A phenylalanine in a loop of the OmpA-like domain-containing protein of Sphingobium fontiphilum lay amid several heavy-chain side chains of a designed antibody Fv. The light chain gathered around a tryptophan elsewhere on this target. All structures and binding effects described here were computed, not measured.

Target sequence: MHRRPIFALVMLWATMTSPAAAMSVNFGPVYVRFEGEAGTPADQAAVANLIIAIMSMFPDDNATICSIPSSSKEGAKRRAIVRDLLIAGHIAPSRLETIEFCKESWMSGKDPKGSVMVILNWLKSD

Starting design: VH: EVQLQQSGAELVKPGASVKLSCTASGFTLARYLIHWVKQRPEQGLEWIGRILAAVDYIKYDPKFQGKATITADTSSNAAYLQLSSLTSEDTAVYFCARASRGFDYWGQGTLVTVSS VL: DIVLTQSPASLAVSLGQRATISCRASESLDLNGVDQLHWYQQKPGQPPKLLIYRASKLASGIPTRFSGSGSRTDFTLTINPVEADDVATYYCQQDFFVPLAFGGGTKLEIK

Computed backbone of the complex, before any changes:
Amino acid sequence: MHRRPIFALVMLWATMTSPAAAMSVNFGPVYVRFEGEAGTPADQAAVANLIIAIMSMFPDDNATICSIPSSSKEGAKRRAIVRDLLIAGHIAPSRLETIEFCKESWMSGKDPKGSVMVILNWLKSD
Amino acid sequence: EVQLQQSGAELVKPGASVKLSCTASGFTLARYLIHWVKQRPEQGLEWIGRILAAVDYIKYDPKFQGKATITADTSSNAAYLQLSSLTSEDTAVYFCARASRGFDYWGQGTLVTVSS
Amino acid sequence: DIVLTQSPASLAVSLGQRATISCRASESLDLNGVDQLHWYQQKPGQPPKLLIYRASKLASGIPTRFSGSGSRTDFTLTINPVEADDVATYYCQQDFFVPLAFGGGTKLEIK
Repeated sequence: MHRRPIFALVMLWATMTSPAAAMSVNFGPVYVRFEGEAGTPADQAAVANLIIAIMSMFPDDNATICSIPSSSKEGAKRRAIVRDLLIAGHIAPSRLETIEFCKESWMSGKDPKGSVMVILNWLKSD
Repeated sequence: EVQLQQSGAELVKPGASVKLSCTASGFTLARYLIHWVKQRPEQGLEWIGRILAAVDYIKYDPKFQGKATITADTSSNAAYLQLSSLTSEDTAVYFCARASRGFDYWGQGTLVTVSS
Repeated sequence: DIVLTQSPASLAVSLGQRATISCRASESLDLNGVDQLHWYQQKPGQPPKLLIYRASKLASGIPTRFSGSGSRTDFTLTINPVEADDVATYYCQQDFFVPLAFGGGTKLEIK
């Protein structure tokens, strides 16, 4: 299977003023909320647009989409909504990793109830 | 050549405010995470916060909420750290740093001295 | 908040010998198989300088006598062989969770 080196992709992205190398970036958790006052579809779209903007600036970064563990059975549906919003914003599906539950070490105990967490991460093959 | 040039030393009185600058050359500041780090005399490093100016993303350590304000001006390719209600605990060197693969470039630091 | 505990606080090593510095994180720094732990060198009156990123990757322009190892919560910076220019304070740093954190530092001296 083929793999383009980062330098070839840098040539492609010259007009976008892309960073020269993959970034070790941890923006912390970004939450897409589905409950409460900030859980409207408009609020979900606004947060997704922020994620899209960041991912477009750092084209080598992947995002991890995961649910806060809960008794709700809505997790998979909510993760799919977030994934679909990012794809609609032209983020390549290959850049989106979905795991069912966020790792315990990623959570603060103050995570919004019923939310989907999105984390940007480094490209593994640096 | 990538560089971060910081503003000069400040001698200020308690209760005042100060605004420090960090000007980038050799790269577009707004497209990188720019961090601010505090180092009190003969002490370790303390993270204050960061900004990604192109998307108005700013995060602070809660300990600096209300003390520090991070801003940027894309037209001057610069980031700023404002410190308010200064006390002797704010006497330190303040660094800006660019993040990519770790904090790969640092400014030279700005000494802020708060004296009564 | 993630706490980084460095040990020892200081050490003295003979020229040509090996120095080993430990950094322990209160929680795992693994993000999808990549450890978000960096090492810096700081000499008096200077800003920190990046040595190692992502636990084990050598930063540009850094001599190969510097190396990083470890994963998850336990990390090591190794300097071998130690040279006179290595007199400095060394810091580990995590950028996985906000607030980002630095270790307390390790002063290296030549004995």

Numbering is sequential along each chain. Binder residues carry the prefix VH or VL, and unprefixed residues belong to the target. At the start, VH covered F27 and a hydrophobic patch including L50, M57 and F58, while VL met W106 and I119. A script chose the mutations, making each candidate from the running best.

## VL R54K

VL R54, in CDR-L2, lay against D126 and formed a salt bridge with it. Computed against the starting design, the change to lysine was about flat for binding, and it was not kept. Lysine retained the charge but made no lasting target contact, and a hydrogen bond from VL N32 to T64 disappeared. This salt bridge seemed dispensable.

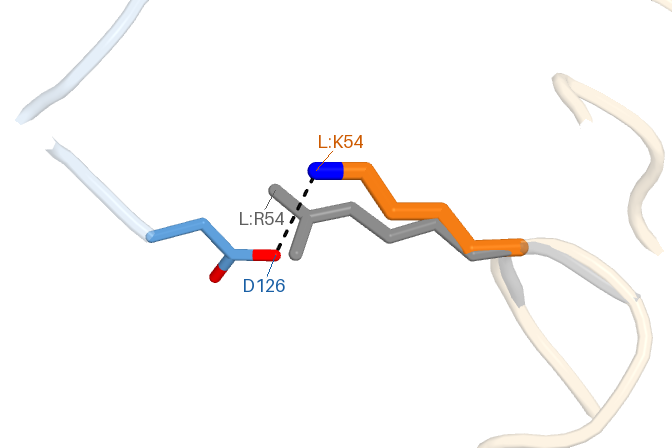
VL R54K beside D126, with the old binder overlaid on the new pose, the old side chain gray, the new one orange and the target blue. These views use one predicted model apiece and draw its polar contacts as dashes; the text follows the consensus of the predictions, so the two can differ.

## VH R101Y

VH R101, in CDR-H3, also formed a salt bridge with D126. With tyrosine there, predicted engagement faded, and arginine stayed. The candidate could not be placed reliably on the target, so the loss of charge pairing is only a plausible explanation.

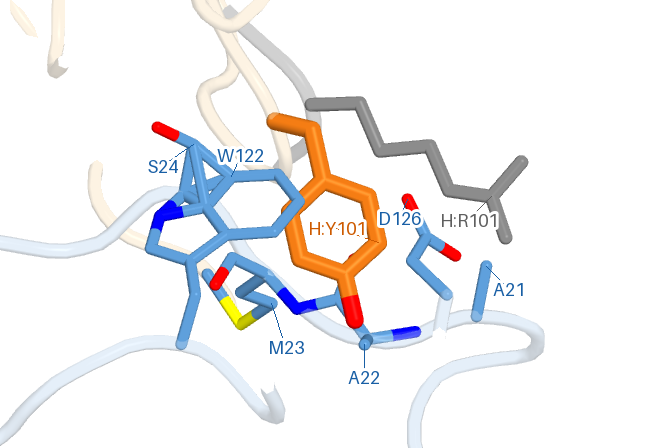
VH R101Y laid onto the earlier pose, near S24, W122 and D126.

## VL L31F

VL L31, in CDR-L1, rested on W106 and I119. Phenylalanine was evaluated in its place, and the prediction was favorable, making this the running best. The ring kept both partners, and its broad face probably suited the tryptophan better than a branched chain did. Elsewhere, VL F96 left W106 and gained G28, while VL N32 lost its bond to T64.

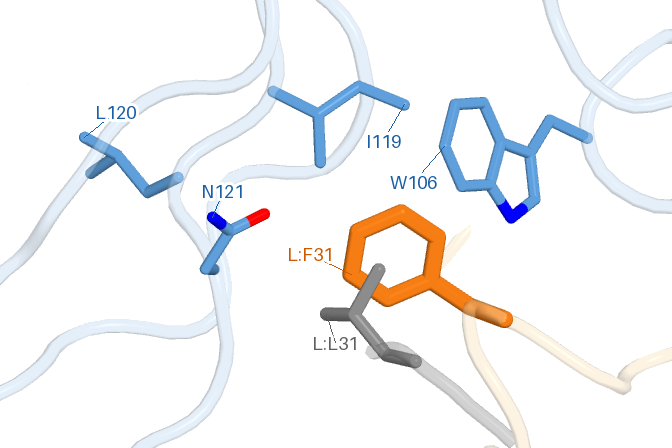
VL L31F with W106 and I119.

## VL F96Y

This mutation added a hydroxyl to VL F96, the CDR-L3 ring lying on G28 and P29. In short, much worse binding was predicted, and the candidate was dropped. No dependable pose emerged. A hydroxyl may have lacked room or a hydrogen-bond partner where the ring met the target loop.

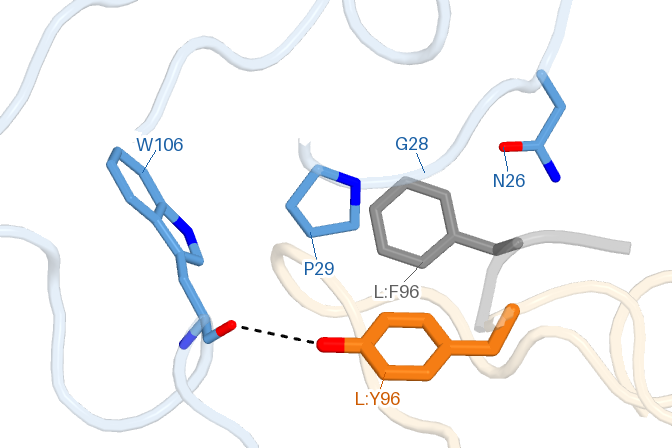
VL F96Y with N26, G28, P29 and W106.

## VL N32F/F96L

VL N32, in CDR-L1, hydrogen-bonded to K103 and touched W106, while VL F96 covered G28 and P29. With phenylalanine and leucine in their respective places, predicted affinity worsened sharply, and neither was kept. The binding geometry was uncertain. Losing a polar bond, losing the flat ring against proline, or both could have been responsible.

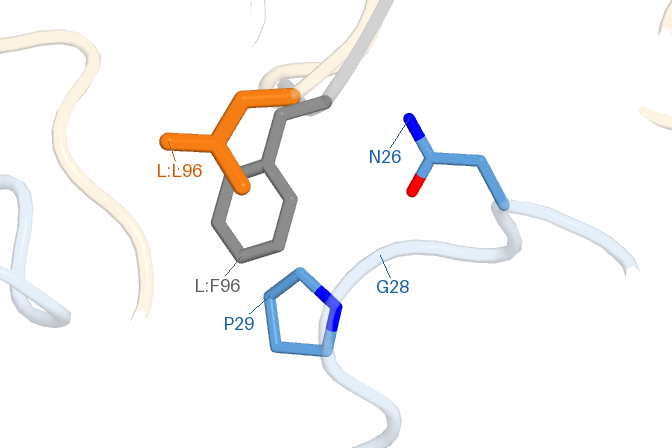
VL F96L from the double mutant, laid onto the earlier pose near N26, G28 and P29.

## VL D30L

VL D30, in CDR-L1, had initially paired with K103 but in the running best only grazed S105 and W106. The computed effect of leucine was roughly neutral, and aspartate stayed. Leucine merely brushed W106, suggesting that neither charge nor hydrophobic surface counted for much at this edge.

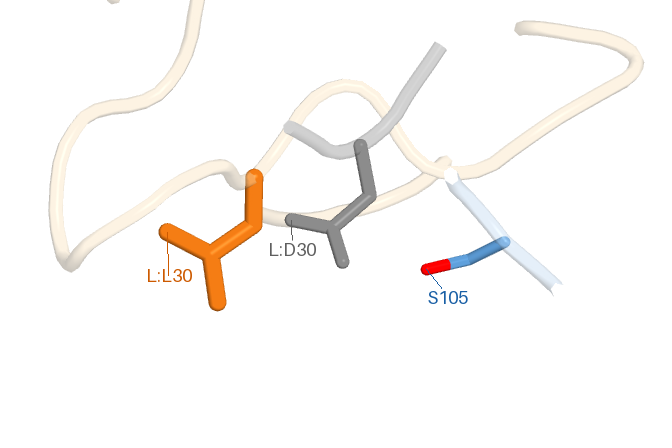
VL D30L beside S105.

## VL F31L/F96L

Leucine replaced both VL F31, which lay on W106 and I119, and VL F96, which lay on G28 and P29. Modelled engagement fell steeply, so both rings were retained. No convincing pose was found. Leucine preserves hydrophobicity, so size and shape probably mattered, although the cost could not be divided between the positions.

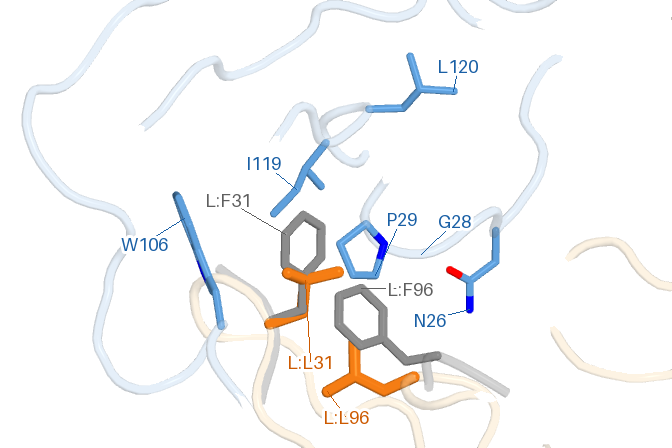
VL F31L/F96L laid onto the earlier pose, near G28, P29, W106 and I119.

## VH L52F

VH L52, in CDR-H2, touched F27 and M57. Phenylalanine was assessed here, and the predicted effect on binding was favorable, giving a new running best. The ring kept those contacts and also reached I54 and F58. It probably filled the hydrophobic space between the F27 loop and the neighboring helix more completely.

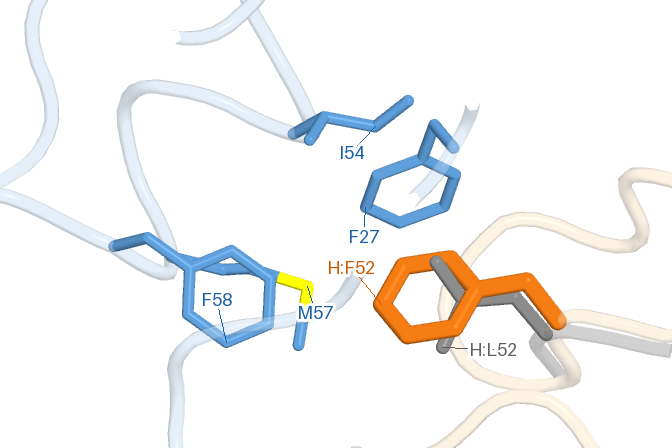
VH L52F among F27, I54, M57 and F58.

## VH F52Y/S100Y

Tyrosine replaced both VH F52, seated among F27, I54, M57 and F58, and VH S100, a CDR-H3 residue in glancing contact with S24. The forecast was far weaker binding, and the pair was discarded. With no trustworthy pose, either a hydroxyl in the hydrophobic patch or added bulk near S24 could have explained the result.

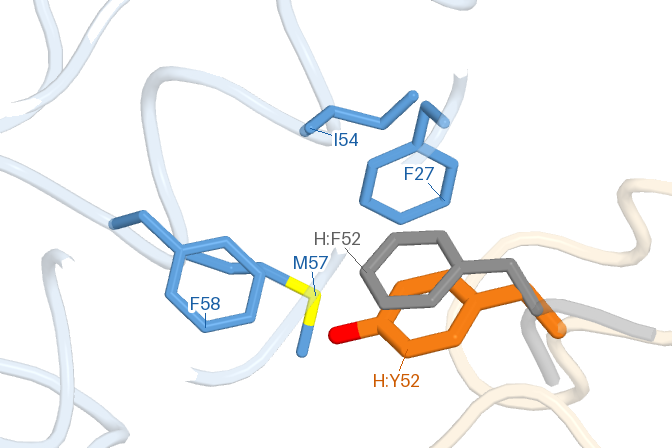
VH F52Y from the double mutant, with F27, I54, M57 and F58.

## VL D95T

VL D95, in CDR-L3, hydrogen-bonded to N26. With threonine, expected affinity declined, and aspartate was retained. Threonine still bonded to N26 through its own backbone, but VL F96 exchanged G28 for W106, and VL F97 lost P29. The cost may have come from rearranged packing along the binder loop.

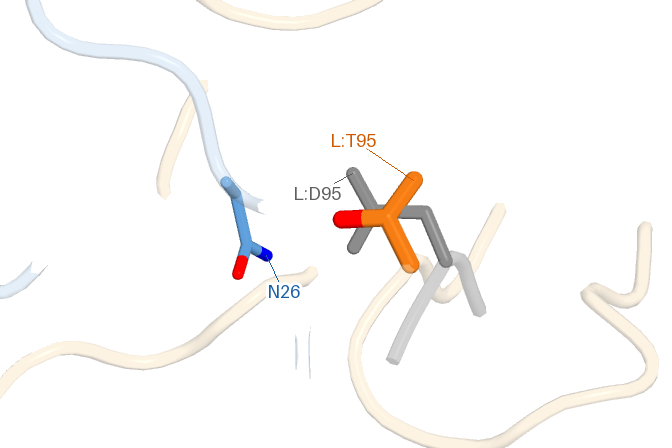
VL D95T beside N26.

## VL F96R

Arginine replaced the VL F96 ring that rested on G28 and P29. Against the running best, the computed outcome was negative for binding, and the candidate was set aside. Arginine hydrogen-bonded to the backbone of S105 and W106, while VL F97 lost P29. In this setting, the new bonds apparently did not repay the lost packing.

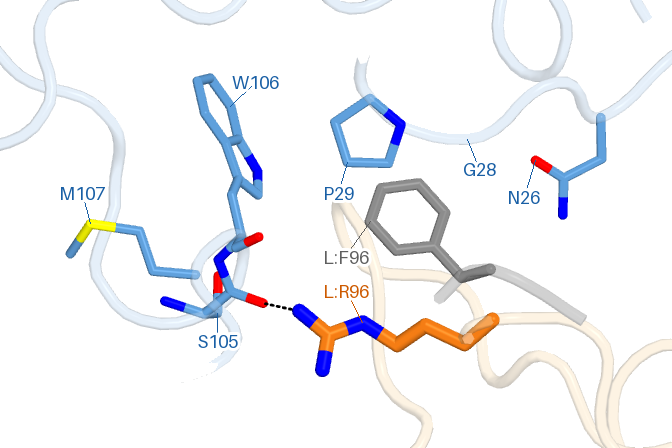
VL F96R with G28, P29, S105, W106 and M107.

## VH R31N/VL F31L

VH R31, in CDR-H1, lay against M57 and hydrogen-bonded to its backbone, while VL F31 met W106 and I119. With asparagine and leucine respectively, predicted engagement dropped markedly, and neither was adopted. The pose was unresolved. Undoing the earlier gain at VL F31 probably contributed, but the share of VH R31N remained unknown.

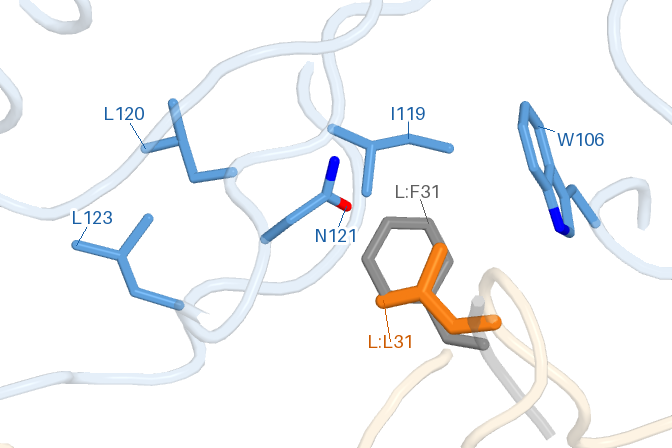
VL F31L from the double mutant, with W106, I119 and L123.

## VH Y57M/VL F97P

VH Y57, in CDR-H2, contacted F27 and L50, and VL F97, in CDR-L3, contacted P29 and S108. Methionine and proline were evaluated together, and the prediction was unfavorable, leaving the running best unchanged.

The pose shifted, with methionine on F27 and V30 and proline on W106. VH R50 moved its hydrogen bond from the backbone of F27 to that of N26, and VL F96 left G28 and P29 for W106. So broad a rearrangement could not be assigned to either mutation.

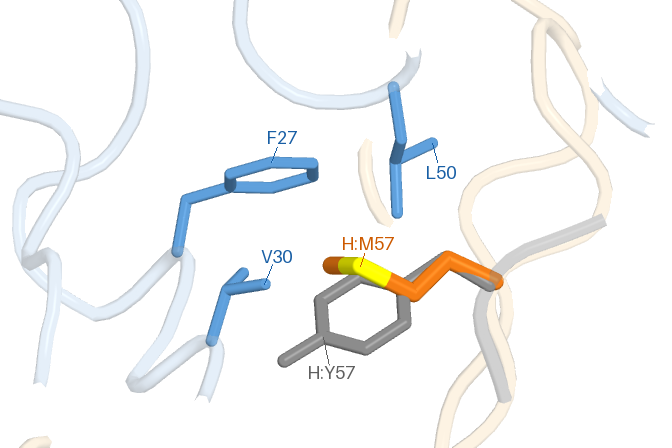
VH Y57M near F27, V30 and L50, with the old binder laid onto the new pose.

## VL F96R/F97L

Arginine and leucine replaced adjacent rings, VL F96 on G28 and P29 and VL F97 on P29 and S108. In brief, better binding was predicted, and the pair entered the running best.

Arginine hydrogen-bonded to the backbone of W106 and M107, and leucine kept the contact with S108. Since VL F96R alone had fared worse on the same parent, leucine made the difference in its presence. A smaller neighbor may have let arginine approach the backbone carbonyls more comfortably, but this did not show that leucine would help alone.

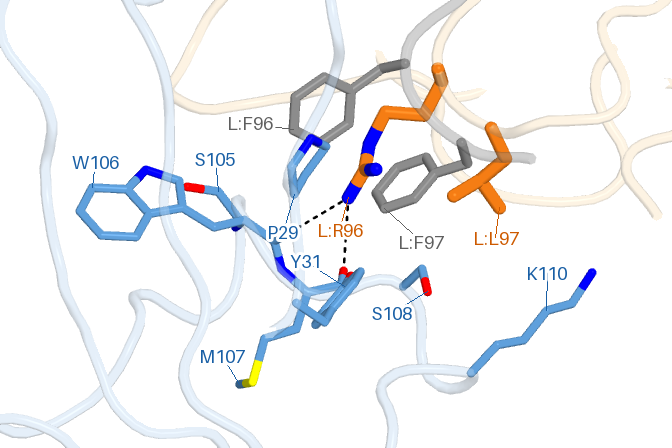
VL F96R/F97L with P29, W106, M107 and S108.

## VH Y32H/D56N

Neither VH Y32, in CDR-H1, nor VH D56, in CDR-H2, touched the target consistently. With histidine and asparagine respectively, predicted affinity improved, and both were carried forward.

The new residues made no lasting contact either. Elsewhere, VH L33 gained N26, the backbone of VL N32 bonded to S105, and VL R96 lost its bond to W106. These contacts did not clearly explain the gain, which may have been indirect and could have come from either mutation.

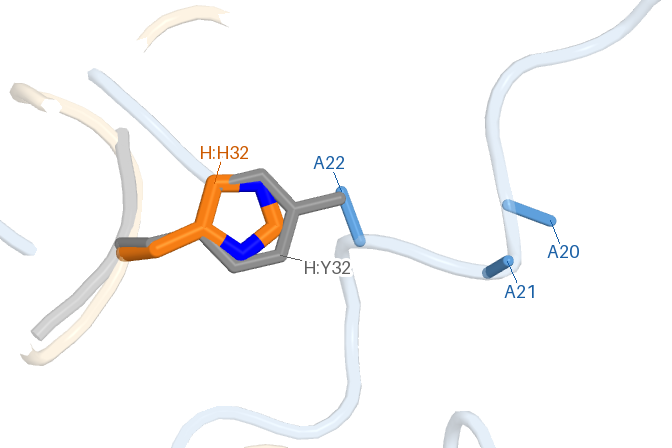
VH Y32H from the double mutant, with A20, A21 and A22.

## VL Q36V

VL Q36, in CDR-L1, lay against W122. The computed effect of valine was strongly negative for binding, and glutamine stayed. Valine only skimmed N26, and its short side chain probably could not reach the tryptophan. A salt bridge from framework residue VL D1 to K110 and the bond from VL N32 to S105 also vanished. New packing on A53 and L123 elsewhere apparently did not compensate.

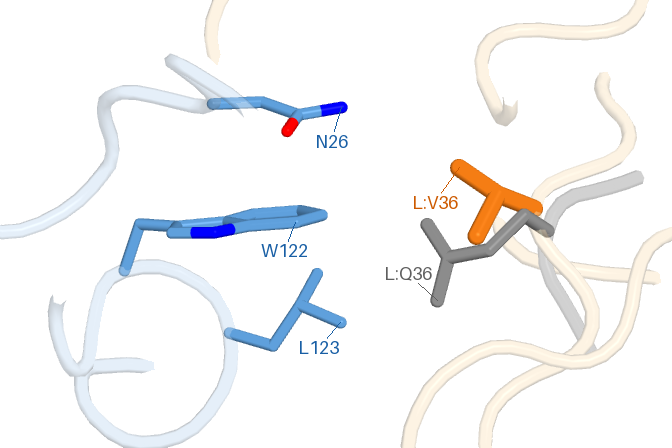
VL Q36V with N26, W122 and L123.

## VH F52Y

VH F52, now against F27, M57 and F58, was changed to tyrosine by itself. Predicted engagement weakened greatly, and phenylalanine was kept. Tyrosine held F27 and F58 but lost M57, and VL V34 lost L123. The hydrophobic patch seemed to tolerate a hydroxyl poorly, which could also account for the earlier result with VH F52Y/S100Y.

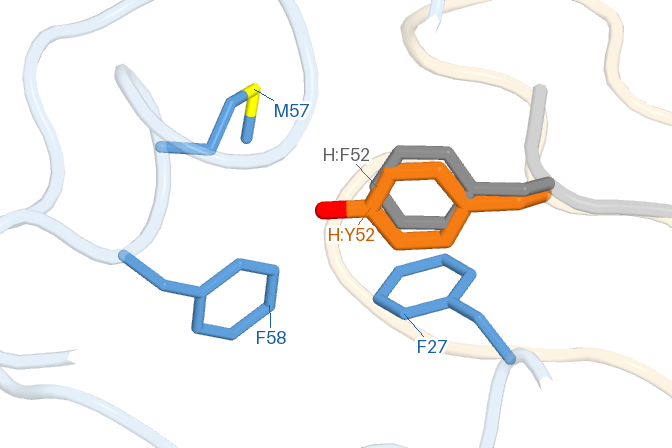
VH F52Y near F27, M57 and F58, with the old binder laid onto the new pose.

## What the target wants from a binder

The best design overall carried VH Y32H/L52F/D56N and VL L31F/F96R/F97L. Its interface was modelled with confidence, and it was predicted to bind far better than the starting design.

Final design: VH: EVQLQQSGAELVKPGASVKLSCTASGFTLARHLIHWVKQRPEQGLEWIGRIFAAVNYIKYDPKFQGKATITADTSSNAAYLQLSSLTSEDTAVYFCARASRGFDYWGQGTLVTVSS VL: DIVLTQSPASLAVSLGQRATISCRASESLDFNGVDQLHWYQQKPGQPPKLLIYRASKLASGIPTRFSGSGSRTDFTLTINPVEADDVATYYCQQDRLVPLAFGGGTKLEIK

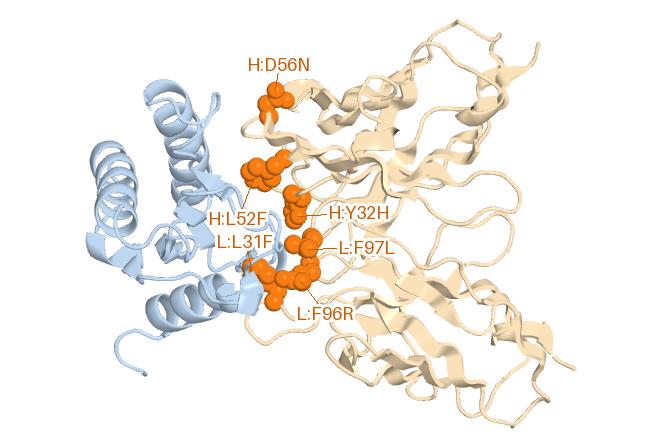
The final complex, with the target pale blue, the binder pale orange and the side chains that differ from the start as orange spheres.

The predictions favored a phenylalanine at each hydrophobic center: VH F52 against F27, M57 and F58, and VL F31 against P29, W106, I119 and W122. Leucine did less well at both. Around these they favored glutamine at VL 36 beside W122, aspartate at VL 95 beside N26, and arginine at VH 101 paired with D126. At VL 96, arginine bonding to the target backbone was preferred when accompanied by leucine at VL 97. VH Y32H/D56N helped as a pair without direct contact, while VL 30 and VL 54 tolerated the substitutions tried.

The predictions argued most strongly against tyrosine at VH 52 or VL 96 and valine at VL 36. Leucine at VL 96, asparagine at VH 31, methionine at VH 57 and proline at VL 97 appeared only in losing pairs, so their individual costs remained uncertain.